Changing an antibody's contacts with a nematode ligand-binding domain

Our target was an NR LBD domain-containing protein from Caenorhabditis remanei, possibly just one domain of it. The site was mostly helical, mixing hydrophobic patches with charged side chains.

The target sequence: MLTATAPTVVPEEQYGEVKGKLRSLAILKKHPRAFLPELEMFLKAVEMIYSTAETLRQSAATKENTEQIKALMLRSSCYEDILVRVVLGGEKLVDVLGKNSKYRKNCI

The starting antibody Fv: VH: QVQLQESGPGLVKPSETLSLTCAVSGHSISSGYHWGWIRQPPGRGLEWIGSISLSGTTFTNPSLKSRATISVDTSKNQFSLKLNSVTAADTAVYYCARESLLDLKKMYWGQGTLVTVSS VL: DIQLTQSPSFLSASVGDRVTIICRASQGIYDNLAWYQQKPGKAPKLLIYAADKLQSGVPSRFSGSGSGTEFTLTISSLQPEDFATYYCQQGYKLPLTFGQGTKVEIK

Structure prediction before any mutation:
Amino acid sequence: MLTATAPTVVPEEQYGEVKGKLRSLAILKKHPRAFLPELEMFLKAVEMIYSTAETLRQSAATKENTEQIKALMLRSSCYEDILVRVVLGGEKLVDVLGKNSKYRKNCI
Amino acid sequence: QVQLQESGPGLVKPSETLSLTCAVSGHSISSGYHWGWIRQPPGRGLEWIGSISLSGTTFTNPSLKSRATISVDTSKNQFSLKLNSVTAADTAVYYCARESLLDLKKMYWGQGTLVTVSS
Amino acid sequence: DIQLTQSPSFLSASVGDRVTIICRASQGIYDNLAWYQQKPGKAPKLLIYAADKLQSGVPSRFSGSGSGTEFTLTISSLQPEDFATYYCQQGYKLPLTFGQGTKVEIK
């Protein structure tokens, strides 16, 4: 008898709800301030990060893949916060990403 | 199932600092949500105080921005609120919450703890 | 800040009644509205999000509708466990804000 294969994916609860984050992003994109041209790069980057993480989650459940998904989710958190400040908080992107911004040092 | 439990002194003297901690169980605080505080004065409505993300960004109600500090301790799976220079107007039930700011801003709440500001 | 105004503030009803609560926003918020139920001594519990989406585990007698500036929570047939205070909450713009509440009591 061939042994049942172990799950080939990283458990979803470890990284929150990656599929749910894609749905939440789609909802955010409907917000009028999400159409600001300067946010297009950030929205695309976050979508790419979530999609990459889901692809890695669906692949082999290796330590490398798990650590890579963890790094991707942390980076997405930075972009998420920028989007929340501009879209929901009404701040200008240039002010959020100013010279002393932690986002320039830690995320970008 | 995520569970949130507030803790801290139930009585604080005027002009002092209100300090509360929220212990998170059943879920890692590092999971990419926002972690927040809401208060409800007795017999009154709800007021959002603010929240913090894992990237270190805080979002604070402008009405409390000068007095409120929210912090996170990932090693203890906890986050905290400090509210400076309290008065009787700060008497309320304080709730901690997990917030989904991207996901239509829905909240999952703790049990709440009453903090009374009195001499 | 976005102000949410609920009507009525107080409602007396009987088991089996259809109950309707209205929330009005001071500016358009699209579908960025949630409804919460709060019983005495308890935290608010999420019922409806995105104006009309039922939270998992919430009975189907609860429904939400509306968009823009006017939103409605409906309880199709009021049950004894539904006597509580109901709040709307907007998530369109920071700071997050709540309606003043609607208390539903037994007649």
């Amino acid at each position: 008898m061939l042994t049942a294969t172990a799950p080939t994916v990283v458990p979803e609860e470890q990284y929150g709800e990656v599929k749910g984050k894609l749905r939440s992003l789609a909802i955010l994109k409907k917000h009028p301030r999400a159409f600001l041209p300067e946010l297009e790069m950030f929205l695309k980057a976050v979508e790419m990060i979530y999609s990459t993480a889901e692809t890695l989650r669906q692949s082999a459940a290796t330590k490398e893949n798990t650590e890579q998904i963890k790094a991707l989710m942390l980076r997405s958190s930075c972009y998420e916060d920028i989007l929340v400040r501009v879209v929901l908080g009404g701040e200008k992107l240039v002010d959020v990403l100013g010279k002393n911004s932690k986002y320039r040092k830690n995320c970008i | 199932q995520v569970q949130l439990q507030e803790s801290g002194p139930g009585l604080v003297k005027p002009s002092e600092t209100l300090s509360l901690t929220c212990a998170v169980s059943g879920h890692s605080i590092s999971s990419g949500y926002h972690w927040g505080w809401i208060r409800q004065p007795p017999g009154r409505g709800l007021e959002w105080i603010g929240s913090i993300s894992l990237s270190g960004t805080t979002f604070t109600n402008p009405s409390l921005k000068s007095r409120a500090t929210i912090s996170v301790d990932t090693s203890k799976n906890q986050f905290s609120l400090k509210l400076n220079s309290v008065t009787a107007a700060d008497t309320a039930v304080y709730y901690c919450a997990r917030e989904s700011l991207l996901d239509l801003k829905k909240m999952y709440w703790g049990q709440g703890t009453l903090v009374t500001v009195s001499s | 800040d976005i102000q949410l105004t609920q009507s009525p503030s107080f409602l007396s009803a009987s088991v089996g009644d259809r109950v309707t609560i209205i929330c009005r926003a001071s500016q358009g918020i699209y579908d960025n509205l949630a409804w919460y139920q709060q019983k005495p001594g308890k935290a608010p519990k999420l019922l409806i999000y995105a104006a009309d989406k039922l939270q998992s585990g919430v009975p189907s007698r609860f429904s939400g509708s509306g968009s823009g500036t006017e939103f409605t929570l409906t309880i199709s047939s009021l049950q004894p466990e539904d006597f509580a205070t109901y709040y709307c909450q907007q998530g369109y713009k920071l700071p997050l804000t709540f309606g003043q509440g609607t208390k539903v009591e037994i007649k």

I'll call the heavy chain HC and the light chain LC, numbering each sequentially. Nothing here was made or tested; structures and binding effects alike were computed. Each round changed the baseline, the best design so far.

We began with HC L104F. This variant's predicted grip was about the same as before. Leucine in CDR-H3 had only grazed target I27, whereas phenylalanine rested against target V84. Meanwhile HC D103 lost its hydrogen bond to target S24, perhaps cancelling any gain. The baseline stayed.

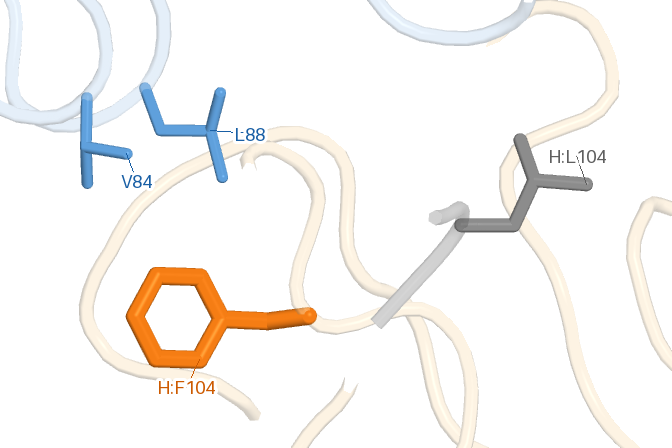
HC L104F near target V84 and L88, with the old binder overlaid on the new pose, the old side chain gray, the new orange and target residues blue. Only one of the repeated predictions is pictured each time, with dashes for its possible hydrogen bonds; the discussion ignores those that don't recur across predictions.

Following HC T57Y+F59K, in CDR-H2, the modelled complex was less stable. Threonine had hydrogen-bonded to target D81 and Y103, while tyrosine simply lay against target R85. Phenylalanine had covered target D81, V84 and R85, but lysine found no lasting contact. A positive charge plausibly suited that valine and arginine poorly, though the changes weren't tested separately. We kept neither.

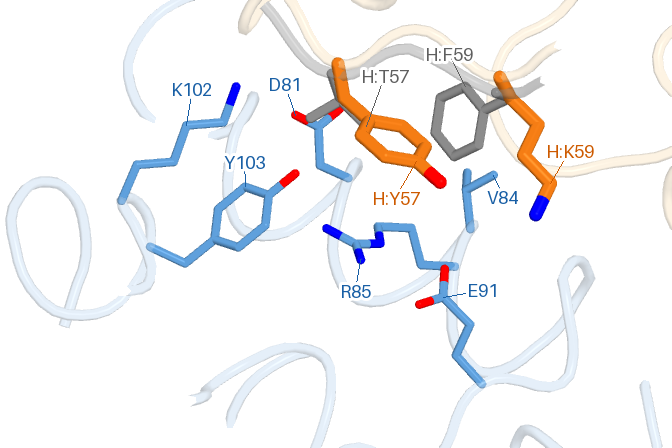
HC T57Y+F59K with target D81, V84, R85 and Y103.

Introduced together, HC S31L + LC Y30W were roughly neutral for predicted binding. In CDR-H1, serine had brushed target Y15 and K21, and leucine reached target K70 instead. In CDR-L1, tryptophan sat on target P32 just as tyrosine had. HC G56 lost its backbone hydrogen bond to target K102. The extra bulk apparently bought nothing overall, and the baseline stood.

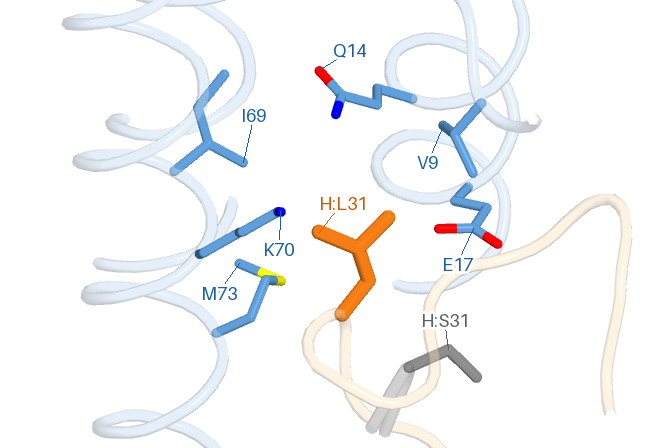
HC S31L with target E17, K70 and M73.

With HC S100Y+L101V adopted in CDR-H3, the target was predicted to be held more tightly. Neither serine nor tyrosine made steady contact at 100, and the smaller valine met target E80 where leucine had met V84. Elsewhere, HC H27 gained packing against target E13, HC L102 against target L25, and the HC G32 backbone bonded to target K21, although the HC G56 bond went. The pair may have helped the loops settle, and it entered the baseline.

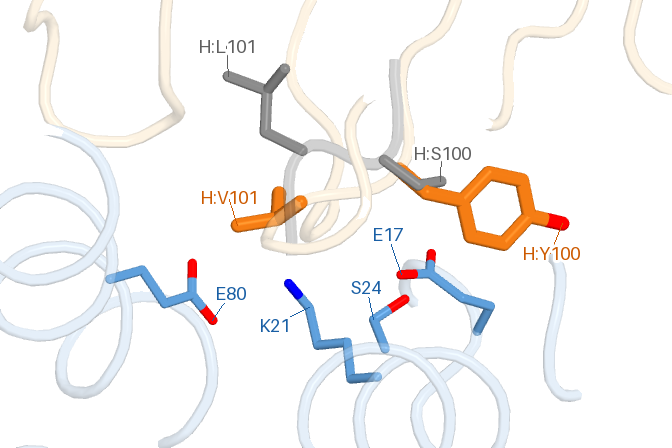
HC S100Y+L101V near target K21, S24 and E80, with the old binder overlaid on the new pose.

With HC G32L, the antibody was expected to bind less tightly. This CDR-H1 position kept its backbone bond to target K21, and leucine added packing against target K21, M73 and S77. So the contacts didn't explain the loss; perhaps the loop needed glycine's flexibility. Glycine stayed.

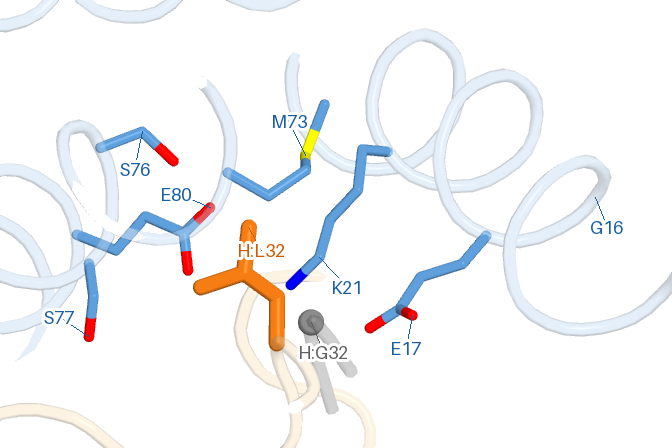
HC G32L with target K21, M73 and S77.

Next came HC G56N + LC Y92K, whose predicted grip was far looser. In CDR-H2, glycine had scarcely reached target K102, and asparagine bonded to it through the backbone. In CDR-L3, however, lysine kept only the packing against target H31, losing tyrosine's backbone bond there and its contact with target P32. HC S55 also let go of target D81. Those losses seemingly outweighed new bonds elsewhere, and we discarded the pair.

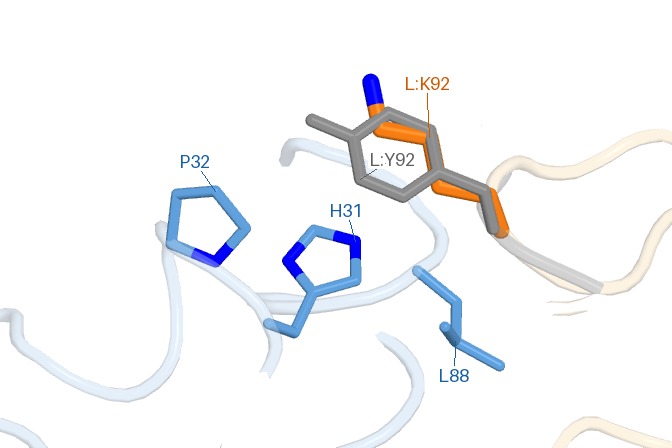
LC Y92K with target H31, P32 and L88.

Following HC T57L, the computed complex was far less stable. Threonine in this baseline had hydrogen-bonded to target D81, K102 and Y103. Leucine pressed against target D81, R85 and Y103 without any such bonds. Covering charged groups with a purely nonpolar side chain was probably costly, and threonine remained.

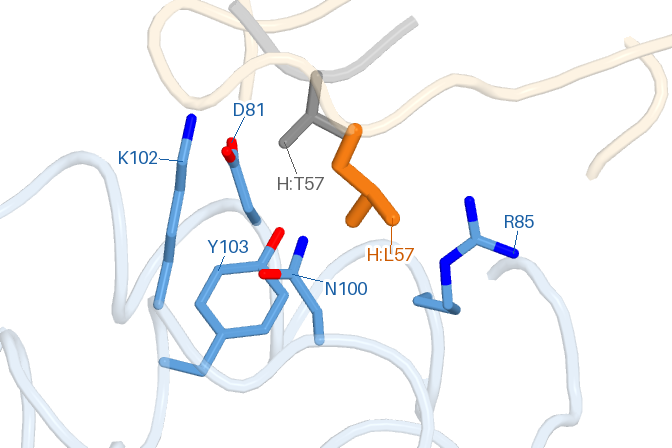
HC T57L with target D81, R85, K102 and Y103.

Introduced into CDR-H1, HC Y33P was about neutral for predicted binding. Tyrosine had leaned on target E17, while proline only skimmed target K21. The HC G32 bond to target K21 disappeared, as did the contact of HC L102 with target Y50, but HC R98 formed a salt bridge with target E17. That may have balanced things out. We left the baseline alone.

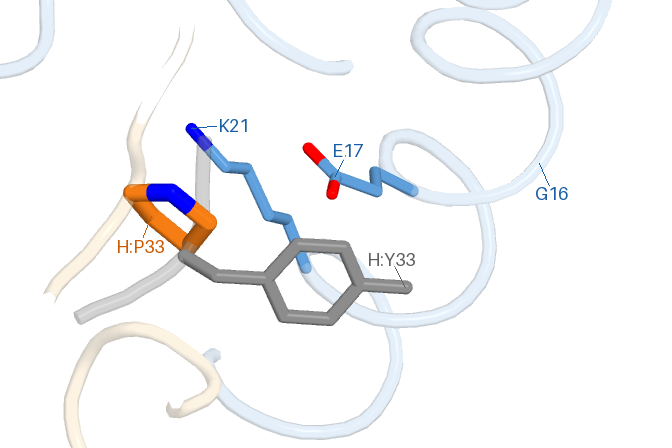
HC Y33P with target E17 and K21.

Were HC L54F + LC K93V adopted, the target would be held more weakly, the prediction said. In CDR-H2, leucine had spanned target L74 and S77, but phenylalanine kept only L74, suggesting that a flat ring fitted less well. In CDR-L3, valine stayed at the fringe near target L88, much like lysine. HC H27 also lost target E13. Neither change was retained.

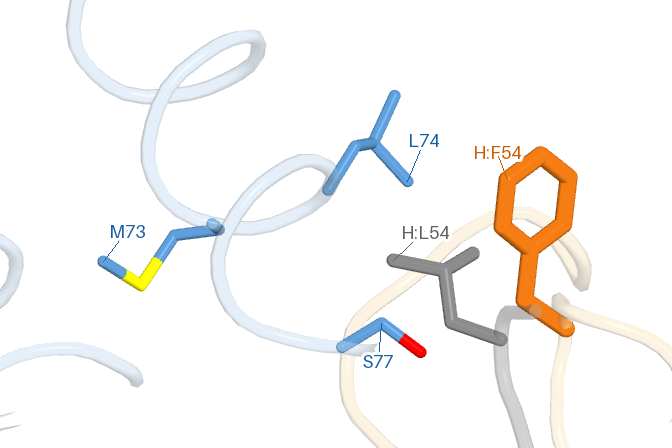
HC L54F with target M73, L74 and S77.

With LC Y30L, the antibody was expected to bind more tightly. Tyrosine had sat on target P32, and leucine lay against target K30 instead. Lysine has a long hydrocarbon stem beneath its charge, which may have given leucine a good partner. This became the baseline.

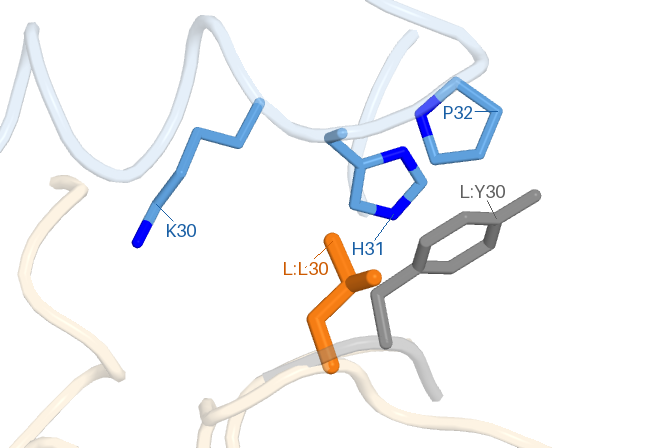
LC Y30L with target K30, H31 and P32.

The HC F59Y + LC L94F variant's modelled grip was looser. Tyrosine kept phenylalanine's contacts with target V84 and R85 and added a hydrogen bond to D81. In CDR-L3, phenylalanine preserved the backbone pairing with target L88 but traded G89 for V84. The pose shifted, and despite some new contacts, HC L54, S55 and V101 lost interactions with target L74, S77 and E80, respectively. The larger residues may have nudged the antibody off its seat. We dropped both.

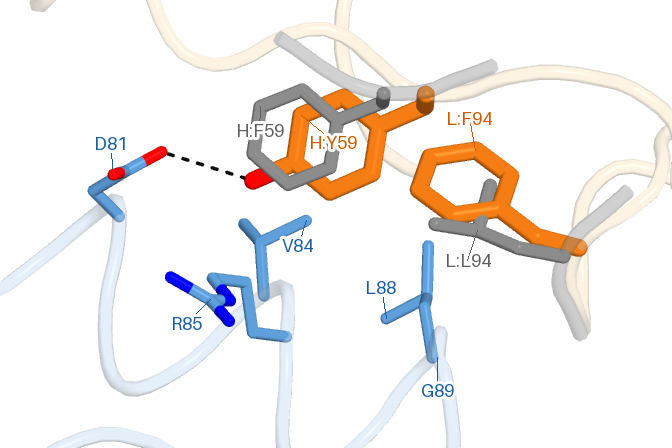
HC F59Y + LC L94F with target D81, V84, R85, L88 and G89.

Following HC L54H + LC L30Y, the complex was predicted to be less stable. Histidine, like phenylalanine earlier, touched target L74 but lost S77, and the HC S55 backbone bond to that serine went too. LC tyrosine returned from target K30 to P32, undoing a favorable change, so histidine's share of the loss was unclear. Both leucines stayed.

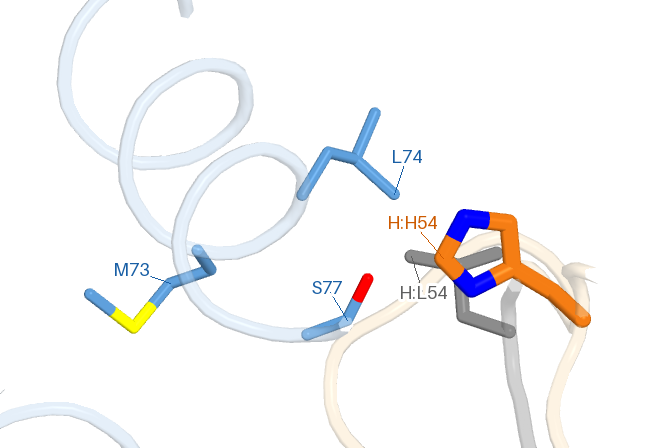
HC L54H with target M73, L74 and S77.

Introduced together, HC T57Y+L102Y improved predicted binding. At 102, in CDR-H3, leucine had touched target S24, L25 and L28. Tyrosine kept these, extended to target Y50, E80, L83 and V84, and hydrogen-bonded to Y50, as though filling a pocket with a polar spot inside. At 57, tyrosine gave up threonine's bonds to target D81, K102 and Y103, but both lay against R85 and bonded to it. Unlike in the earlier T57Y variant, HC F59 was still present. We couldn't divide the credit, and both joined the baseline.

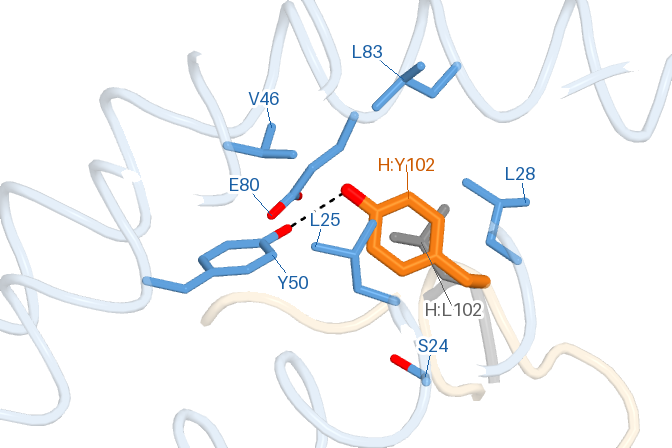
HC L102Y with target S24, L25, L28, Y50, E80 and L83.

With LC K93S adopted, the target was expected to be held about equally tightly. Lysine had hardly reached target L88, while serine hydrogen-bonded to its backbone, and HC D103 gained contact with target S24. A bond at the interface's edge may do little more than replace one to water. Lysine stayed.

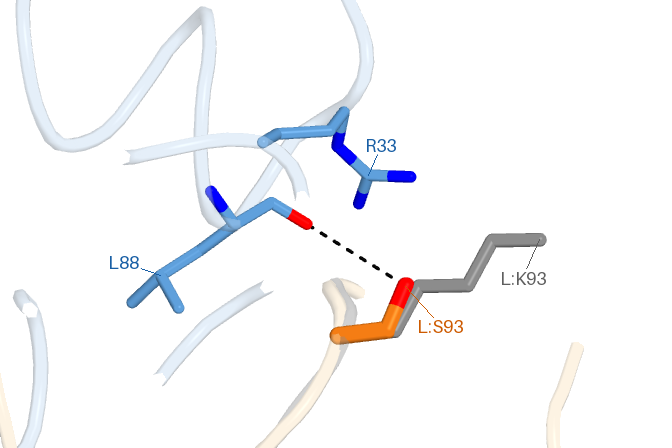
LC K93S with target R33 and L88.

With HC Y102F + LC Y92R, the antibody was expected to bind less tightly. Phenylalanine kept the pocket contacts and added target V46, but lacked the hydroxyl that had bonded to target Y50. Arginine held on to target H31 but, like lysine before it, lost P32. Either loss could have mattered, and both tyrosines remained.

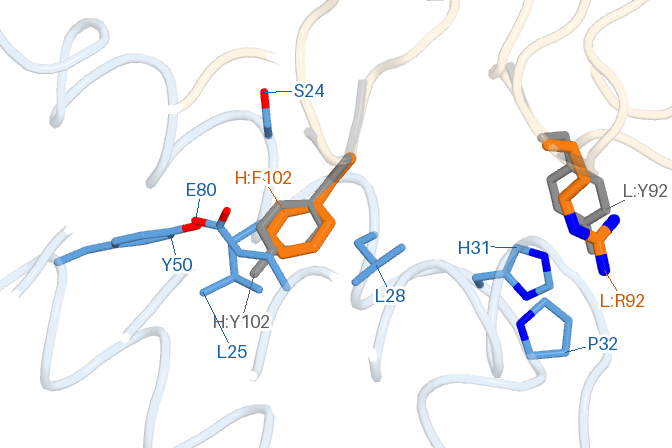
HC Y102F + LC Y92R with target L28, H31, P32 and Y50.

The best design overall therefore carried HC T57Y+S100Y+L101V+L102Y and LC Y30L. Its predicted binding was far better than the starting antibody's, and its interface was modelled with confidence.

Its sequence: VH: QVQLQESGPGLVKPSETLSLTCAVSGHSISSGYHWGWIRQPPGRGLEWIGSISLSGYTFTNPSLKSRATISVDTSKNQFSLKLNSVTAADTAVYYCAREYVYDLKKMYWGQGTLVTVSS VL: DIQLTQSPSFLSASVGDRVTIICRASQGILDNLAWYQQKPGKAPKLLIYAADKLQSGVPSRFSGSGSGTEFTLTISSLQPEDFATYYCQQGYKLPLTFGQGTKVEIK

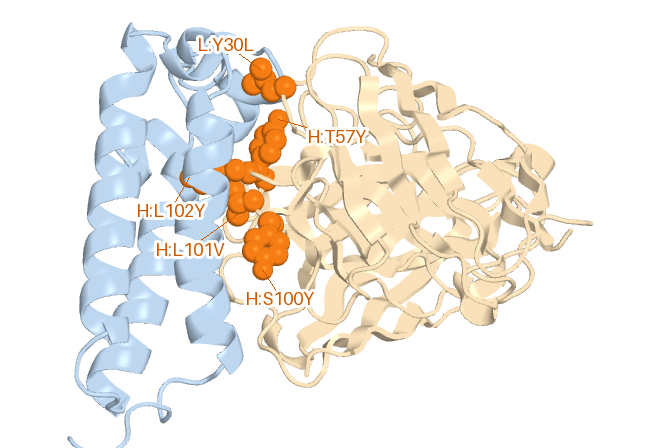
The whole final complex, with the target pale blue, the binder pale orange and side chains that differ from the start as orange spheres.

So what did this target want? The predictions favored tyrosine at HC 102, packed among target L25, L28, L83 and V84 and bonded to Y50. They favored tyrosine at HC 57 and phenylalanine at HC 59 over target R85, with HC S53 and S55 supplying hydroxyls to target D81. Leucine suited HC 54 against target L74 and S77, LC 30 against target K30, and LC 94 against target L88. LC 92 did best as tyrosine across target H31 and P32, and HC Y100 and V101 helped as a pair.

The predictions argued against leucine at HC 32 or 57. Less certainly, since these came in paired changes, they disfavored rings at HC 54 or LC 94 and positive charges at HC 59 or LC 92. Added contacts alone were no guarantee of tighter predicted binding.